The target is a bacterial SHSP domain-containing protein.

Target sequence: MAFEKFVPPQAAGTRPRATIRPSGLISFDAASVVAFGLESVKFAILFFDKTRKIVGVKTSKKNDEEGALPLSKRRRSVSLKSPQFFHQYGLSVDESQRFEVSRDSTDGMLLINVSDVKRRRGRRPKKA

Starting nanobody, numbered sequentially along the chain, as the target is: EVQLVESGGGLVQAGGSLRLSCVASGISVSTAFLAWYRQPPGNERDWVATIYLPLTGYADSVKGRFTVSRDNAKNTLYLQMNSLEPEDTATYYCWDWDNNIWGQGTLVTVSS

The predicted pose of the binder on its target:
């Protein structure tokens, strides 16, 4: 692992996390931005490991690789949107869910384990 | 008005140490989202380190050698650079995310 894991004794909100939203947005929180230098990158490519149920996010400064999606930067967070990715792999959610983010020590790709994601399988809600 | 002024750059031999300073005005370093970047000759700016509240993060190339810190009384951000290598030669900038303000930079030259 290229970064030391920041695990404060009592402050769960300081661990790097990402939120996956029903819109297909992945939002990296301030801890992720600081830990992985996400303020310095502009694009990301999404990968999915079907066996381990891990979303891989390869970041870059330039749009020079096929599949690159632009990153949006807002108030201490960095996000990308690809509803097509979540649809293709059956990872769409009905409500926002938070996941821990780690960094692969070999290639620096960000890793989000979604094995426990709670998905809604297309049934429409009958009430608000 | 936000301003950032870097200092402390210079010529140092490989293996040496140097501490850079970034004096801020118009913001408080205790709560600001601040980063160090560097621009090697003929290259784009590269991320070096970030500090925000208790959080710090470092580029892989400097981890274990560089330390970011701050002195709230002097409203100053620091970058302690140890075990310097020729590849660390660059103009170093501090940056404030919220205002998108850069300092003027301070040149660090590491000779072999």

All the structures and binding outcomes here are computed, not measured.

## Trial 1: F33H and Y52R

We begin with F33H in the binder's CDR1 and Y52R in CDR2, and predicted binding deteriorates sharply. F33 rests against the target's V33, V34, E39 and R76, while Y52 leans on R76 and hydrogen bonds to it. The variant cannot be placed reliably. Histidine is more polar than phenylalanine, and arginine could repel R76, but we cannot separate the two effects. The starting nanobody remains our working design.

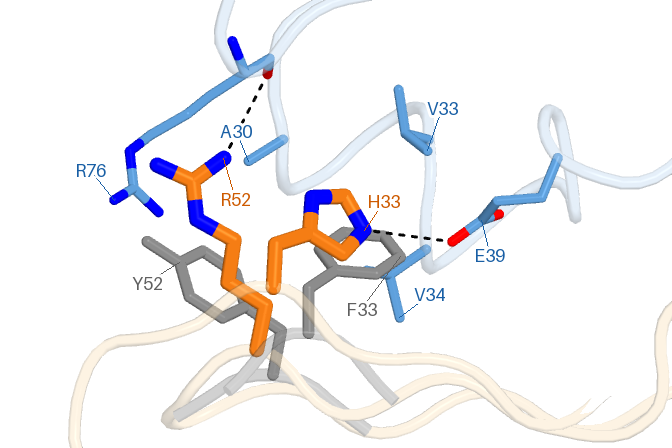
F33H and Y52R with target A30, V33, V34, E39 and R76, with old side chains in gray, new ones in orange and target residues in blue. Only one of the repeated predictions is pictured each time, with dashes for its possible hydrogen bonds; some don't hold up in repeat predictions, and the text doesn't count them.

## Trial 2: Y58L

The binder with Y58L is a weaker predicted hit than the working design. At this CDR2 position, neither tyrosine nor leucine touches the target consistently, so the contacts don't explain the loss. We keep tyrosine.

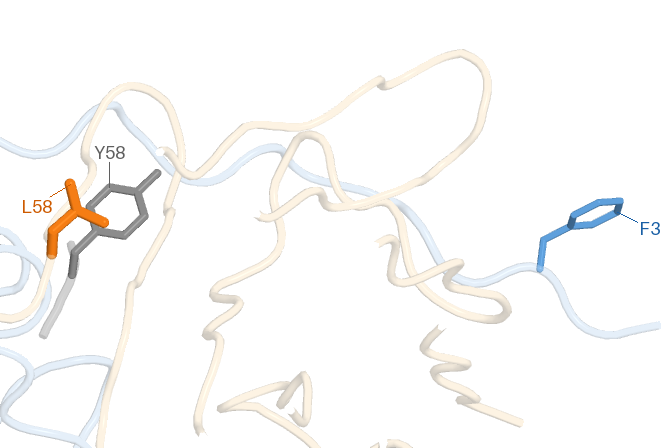
Y58L with target F3.

## Trial 3: W97F

The change is W97F, in CDR3, and the modelled hold on the target is looser. Tryptophan lies against the target's V33, E39 and R76. Phenylalanine is still aromatic but offers less surface, and in this binder its placement is uncertain, so we cannot say which contacts suffer. The mutation is not carried forward.

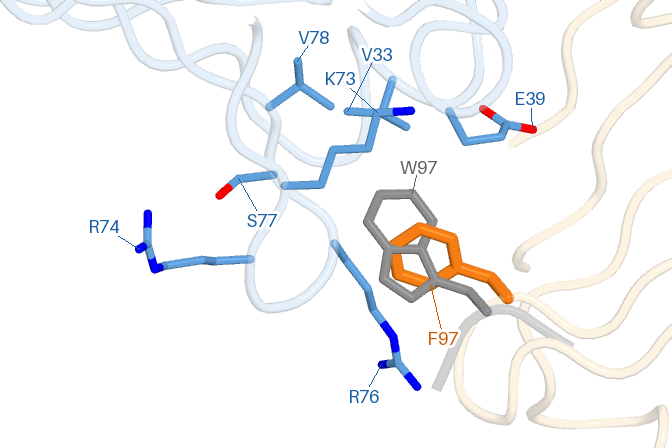
W97F with target V33, E39, R76 and their neighbours.

## Trial 4: L55I and D98L

After L55I and D98L, predicted binding falls a long way. In CDR2, L55 nestles against the target's T14 and its helical A30, A31 and V34. In CDR3, D98 forms a salt bridge with target R76. Isoleucine branches closer to the backbone and may fit differently, while leucine cannot make a salt bridge. No dependable complex emerges, and either mutation could be responsible. Both are dropped.

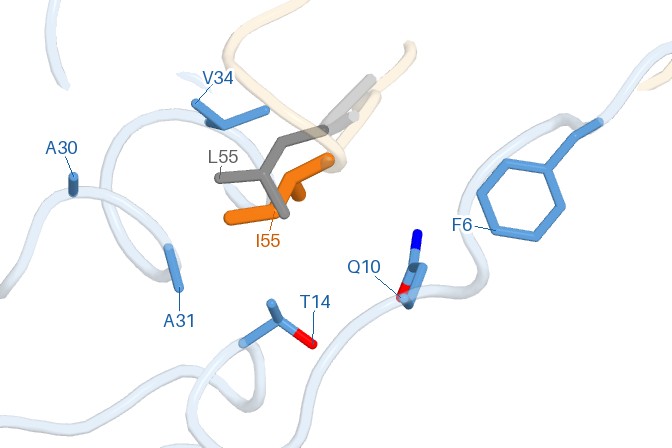
L55I with target T14, A30, A31 and V34.

## Trial 5: F33R

With F33R, the binder is expected to be a weaker hit than the working design. We trade a nonpolar ring, lying on the target's V33, V34, E39 and R76, for a long, positive side chain. It could in principle pair with E39, but the model finds no clear way to bind. Charge probably sits poorly beside the valines and R76, and F33 stays.

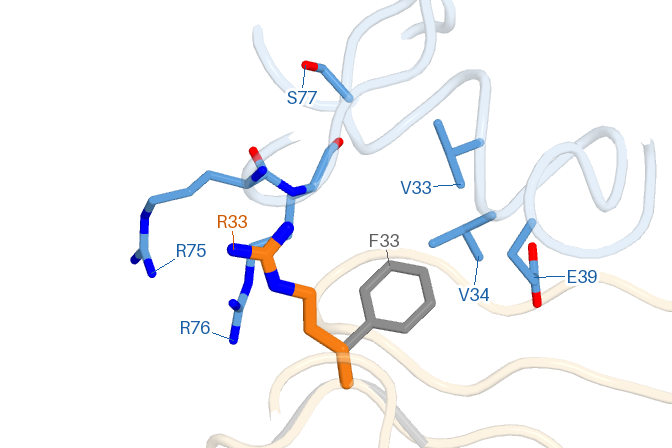
F33R, laid onto the earlier design's pose, with target V33, V34, E39 and R76.

## Trial 6: Y52R and Y58Q

Now the changes are Y52R and Y58Q, and the predicted hold is much looser. Y58 has no regular partner on the target, whereas Y52 stacks against target R76 and hydrogen bonds to it. The variant's position is unresolved. Arginine facing arginine is again a suspect, but Y52R has not appeared alone, and replacing Y58 has already proved costly. We keep both tyrosines.

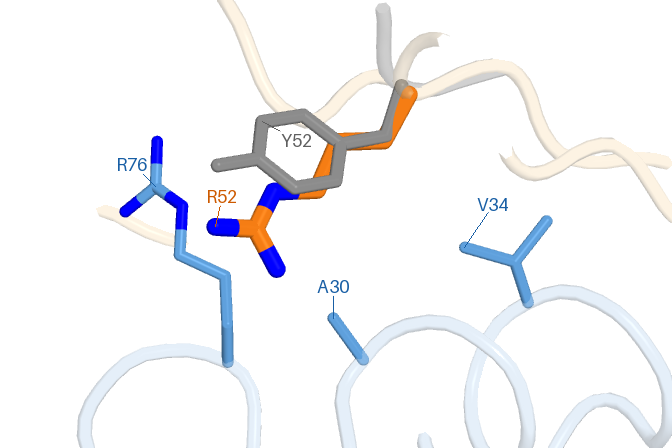
Y52R, laid onto the earlier design's pose, with target A30, V34 and R76.

## Trial 7: L55N

Modelled binding deteriorates markedly after L55N, which we leave behind. Leucine covers a largely nonpolar patch made of the target's T14, A30, A31 and V34. Asparagine is similar in size, but it gives no trustworthy complex. A likely reason is that its amide needs hydrogen-bond partners, which alanine and valine side chains cannot supply.

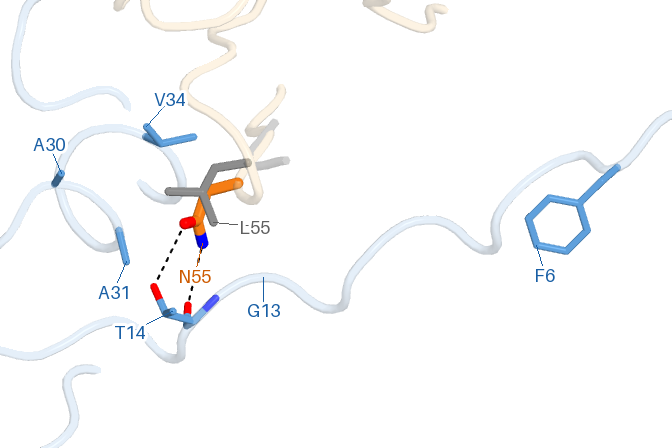
L55N with target T14, A30, A31 and V34.

## Trial 8: L53G

The L53G binder is a stronger predicted hit than the working design. This CDR2 position makes no lasting contact with the target before or after, so the contacts offer no explanation. Glycine allows backbone angles that leucine does not and might help the loop settle, though that is conjecture. L53G joins the working design.

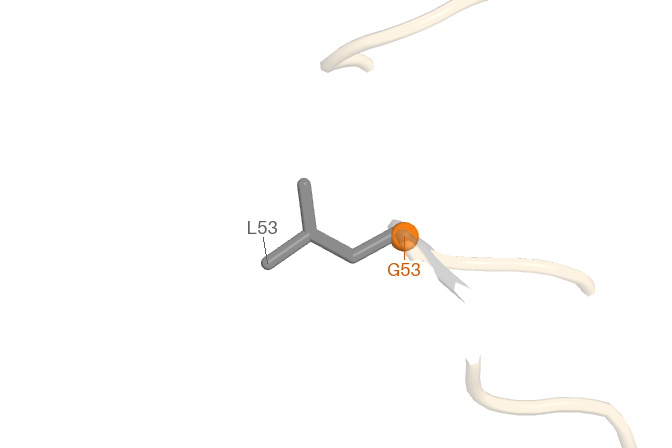
L53G, with no target residue near enough to be drawn.

## Trial 9: G57E

The mutation is G57E, and the computed hold is far looser. G57, in CDR2, just grazes V34 and A35 on the target's helix. With glutamate there, the binder has no well-defined placement. We can infer that this close approach leaves little room for a side chain, especially a charged one facing a nonpolar surface. Glycine stays.

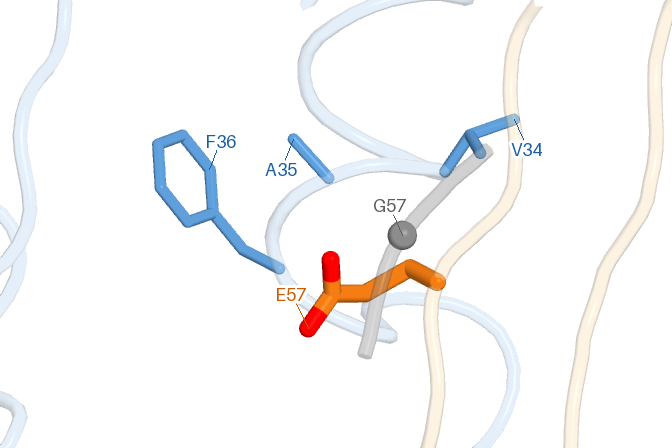
G57E with target V34, A35 and F36.

## Trial 10: F33D

Predicted binding is much poorer after F33D. The ring that spans the target's V33, V34, E39 and R76 gives way to a short acid, and the complex becomes uncertain. Aspartate would cover little of the valines and could repel E39. Both charges have now fared badly here, which suggests a preference for a nonpolar side chain. We retain F33.

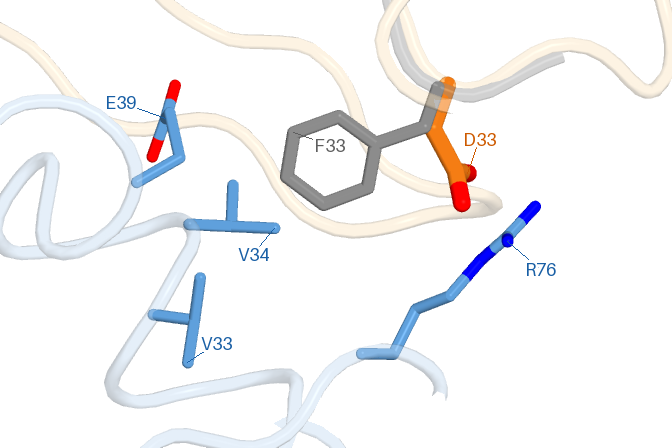
F33D, laid onto the earlier design's pose, with target V33, V34, E39 and R76.

## Trial 11: T50M

With T50M, the modelled binder is a far weaker hit than the working design. This CDR2 threonine does two jobs, touching the target's V34 and hydrogen bonding to its E39. Methionine is longer and has no hydroxyl, and it yields no convincing arrangement. Crowding may contribute, along with the missing hydrogen bond. T50 remains.

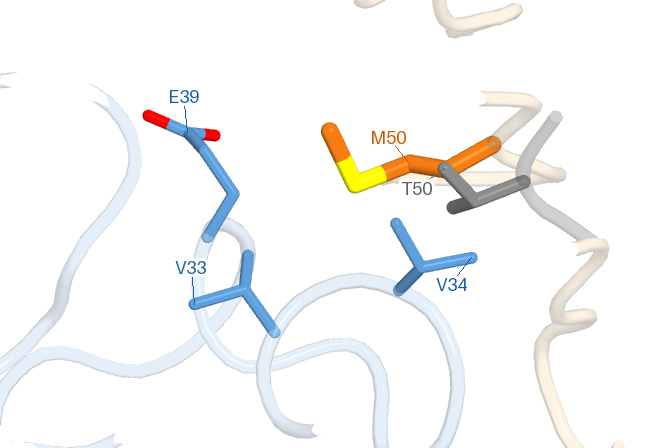
T50M with target V33, V34 and E39.

## Trial 12: W97F

The change is W97F again, now alongside G53, and the predicted hold is tighter. Tryptophan lies on the target's V33, E39 and R76, while phenylalanine rests on R75 instead. Elsewhere, binder F33 loses touch with target V33, and binder W47 loses its hydrogen bond to target E39. These shifts do not obviously explain a gain.

Notice that the same mutation lost ground in trial 3, and the only sequence difference is L53G. Its effect appears to depend on the rest of the binder. F97 enters the working design.

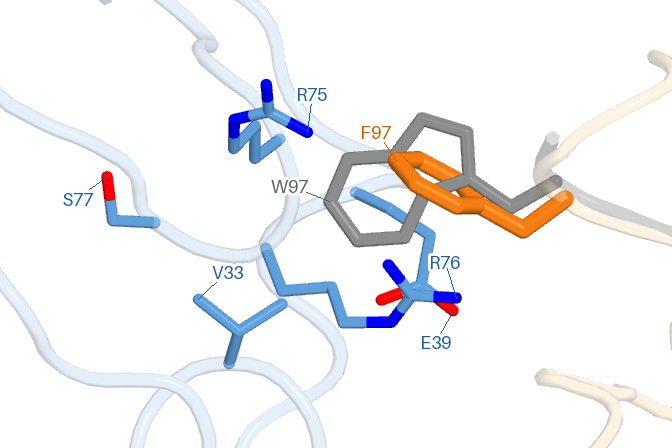
W97F with target V33, E39, R75 and R76.

## Trial 13: Y52W

After Y52W, predicted binding remains comparable. Tyrosine now touches the target's V34 and R76, with a hydrogen bond to R76. The larger tryptophan touches both and reaches A30 too, but gives up that bond. Binder T50 and W95 also lose their contacts with target E39. Extra nonpolar coverage may roughly offset these losses, and the working design keeps Y52.

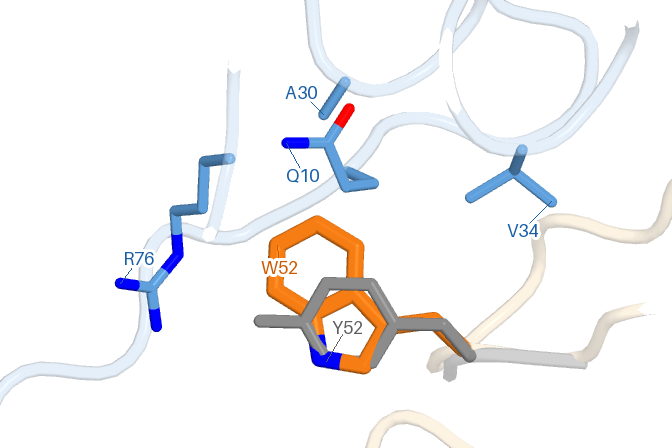
Y52W with target A30, V34 and R76.

## Trial 14: Y52D and F97W

The binder with Y52D and F97W is predicted to be a much weaker hit than the working design. D52 forms a salt bridge with target R76 but gives up tyrosine's contact with V34. W97 lies against the target's V33, E39, K73 and R76, rather than R75. The binder's F33 and W47 recover their contacts with target V33 and E39. Binder T31 gains a backbone hydrogen bond to target R76, while binder Y58 loses one to target R103.

So new contacts, even a salt bridge, need not make a better design. Uncovering V34 and undoing W97F could both contribute, and neither mutation is kept.

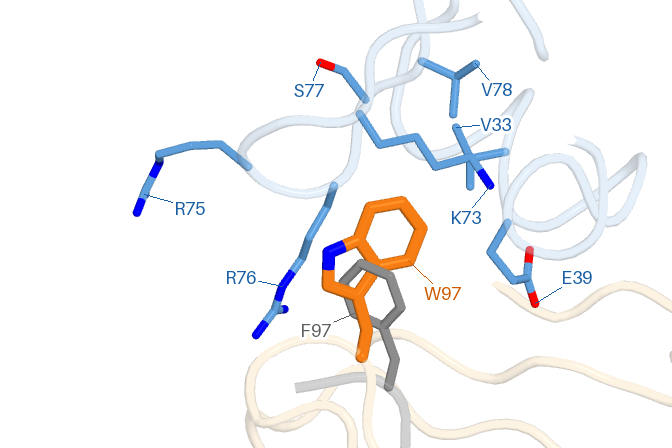
F97W with target V33, E39, K73, R75 and R76.

## Trial 15: F33I

We turn to F33I, and the modelled hold is far looser. In the working design, F33 meets the target's V34, E39 and R76. Isoleucine is also nonpolar, but smaller and branched, and the resulting complex is too uncertain to read. With these neighbours, it may leave part of the ring's space unfilled. The working design is unchanged.

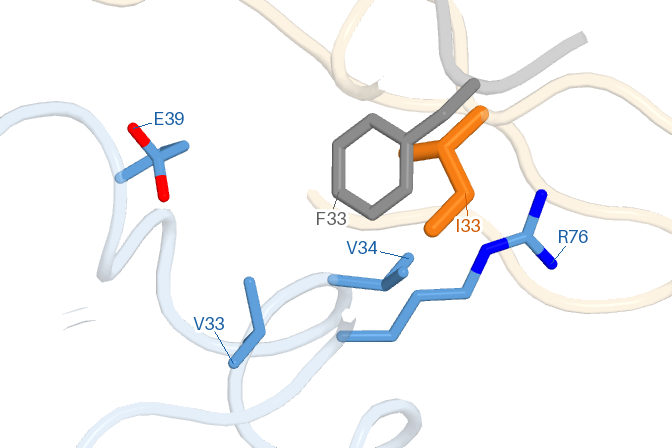
F33I with target V33, V34, E39 and R76.

## Trial 16: F33I and Y52W

With F33I and Y52W together, predicted binding improves. I33 keeps phenylalanine's contacts with the target's V34 and R76, but not E39. W52 covers target A30 and V34, leaving R76, to which tyrosine was hydrogen bonded. Binder F97 picks up target V33. Meanwhile, the binder loses E44's salt bridge to target K62, T50's hydrogen bond to target E39, and L55's contact with target T14.

Individually, one of these mutations was predicted to be very harmful and the other neutral, so the gain belongs to the pair. Plausibly, the smaller side chain and the larger one fit together around target V34. We carry both forward.

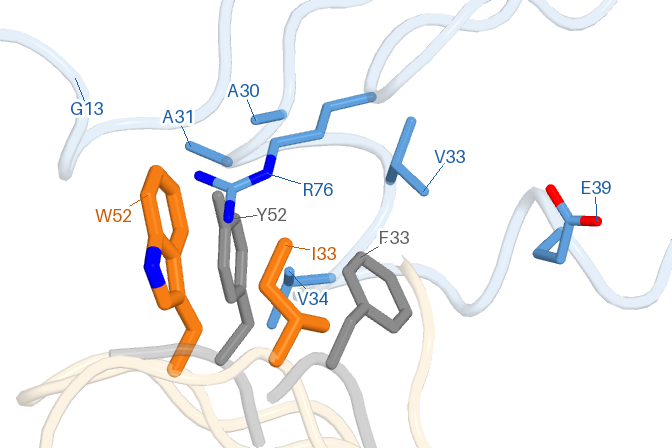
Y52W and F33I with target A30, V33, V34, E39 and R76.

## Trial 17: L55F

L55F makes the binder a far weaker predicted hit than the working design. Leucine now sits against the target's A31 and V34, and phenylalanine leaves the binder without a reliable position. The ring is nonpolar too, so the trouble is probably its bulk or shape against the helix. We keep leucine.

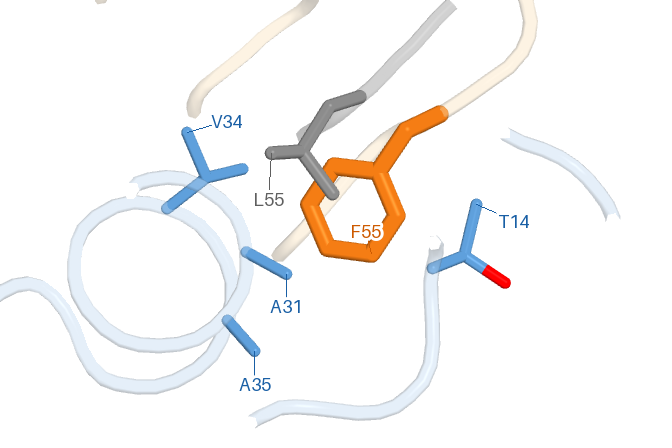
L55F with target T14, A31, V34 and A35.

## Trial 18: G57K and F97T

The changes are G57K and F97T, and the expected hold is much looser. G57 skims the target's V34 and A35, and F97 by now lies on its V33, E39 and R76. The model cannot settle on a complex. Lysine could crowd the helix, as glutamate may have, and threonine offers far less surface than a ring. We cannot divide the blame, and both are dropped.

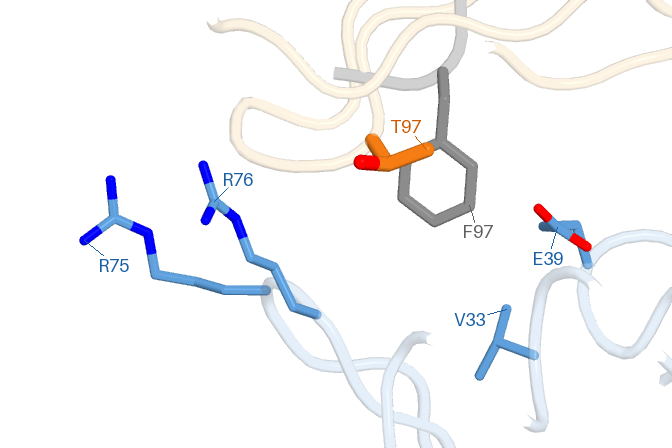
F97T with target V33, E39, R75 and R76.

## Trial 19: D98G

Predicted binding deteriorates steeply after D98G. Aspartate pairs with the target's R76, and glycine removes that salt bridge while making CDR3 more flexible. No credible placement remains. This time position 98 changes alone, which supports the idea that its charge helps anchor the binder. D98 stays.

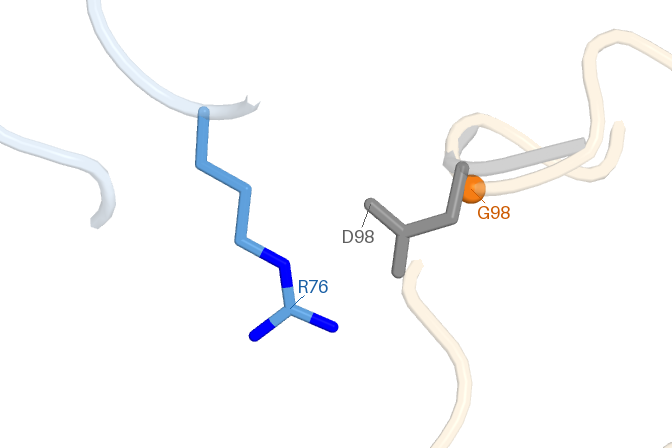
D98G, laid onto the earlier design's pose, with target R76.

## What the predictions favor

The best design overall comes from trial 16 and carries F33I, Y52W, L53G and W97F. It is predicted to bind far better than the starting nanobody, and its interface is modelled with confidence.

Final sequence: EVQLVESGGGLVQAGGSLRLSCVASGISVSTAILAWYRQPPGNERDWVATIWGPLTGYADSVKGRFTVSRDNAKNTLYLQMNSLEPEDTATYYCWDFDNNIWGQGTLVTVSS

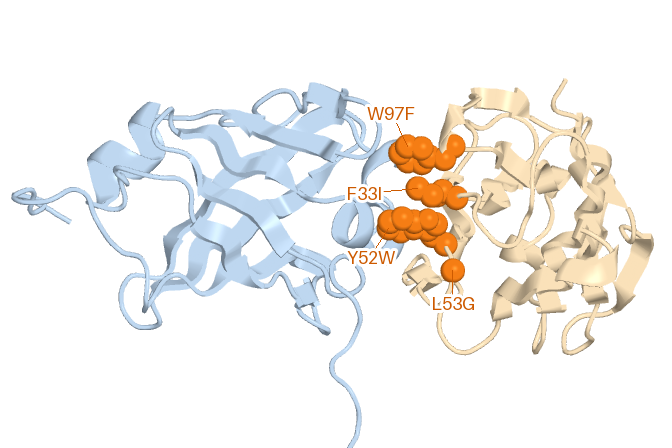
The whole final complex, with the target in pale blue, the binder in pale orange and the side chains that differ from the start as orange spheres.

The predictions favor a close nonpolar fit around the target's helical A30, A31 and V34. The binder's I33, T50, W52 and L55 all meet V34, and shape seems to matter: threonine is preferred to methionine at 50, leucine to phenylalanine at 55, and isoleucine at 33 pays off when paired with tryptophan at 52. Glycine is favored at 57, close to the helix. Glycine at 53 and tyrosine at 58 are also preferred, for less clear reasons.

In CDR3, the predictions favor an aromatic ring at 97 against target V33, E39 and R76, with phenylalanine preferred once G53 is present. They also favor aspartate at 98 to pair with target R76.

Other contacts were never varied, so their importance is untested. Binder W95 touches target E39, and framework Y37 and W47 between them cover target F36, G37 and S40. Binder R45 and D46 engage target K61 through a backbone hydrogen bond and a salt bridge. Binder D60 pairs with target R103, although the binder's K63 puts a like charge nearby.

What this target appears to disfavor is charge at binder positions 33, 52 and 57, a polar or bulkier side chain at 55, and loss of the acid at 98. The predictions favor covering its helix with nonpolar side chains that fit one another, and saving negative charge for position 98, opposite its R76.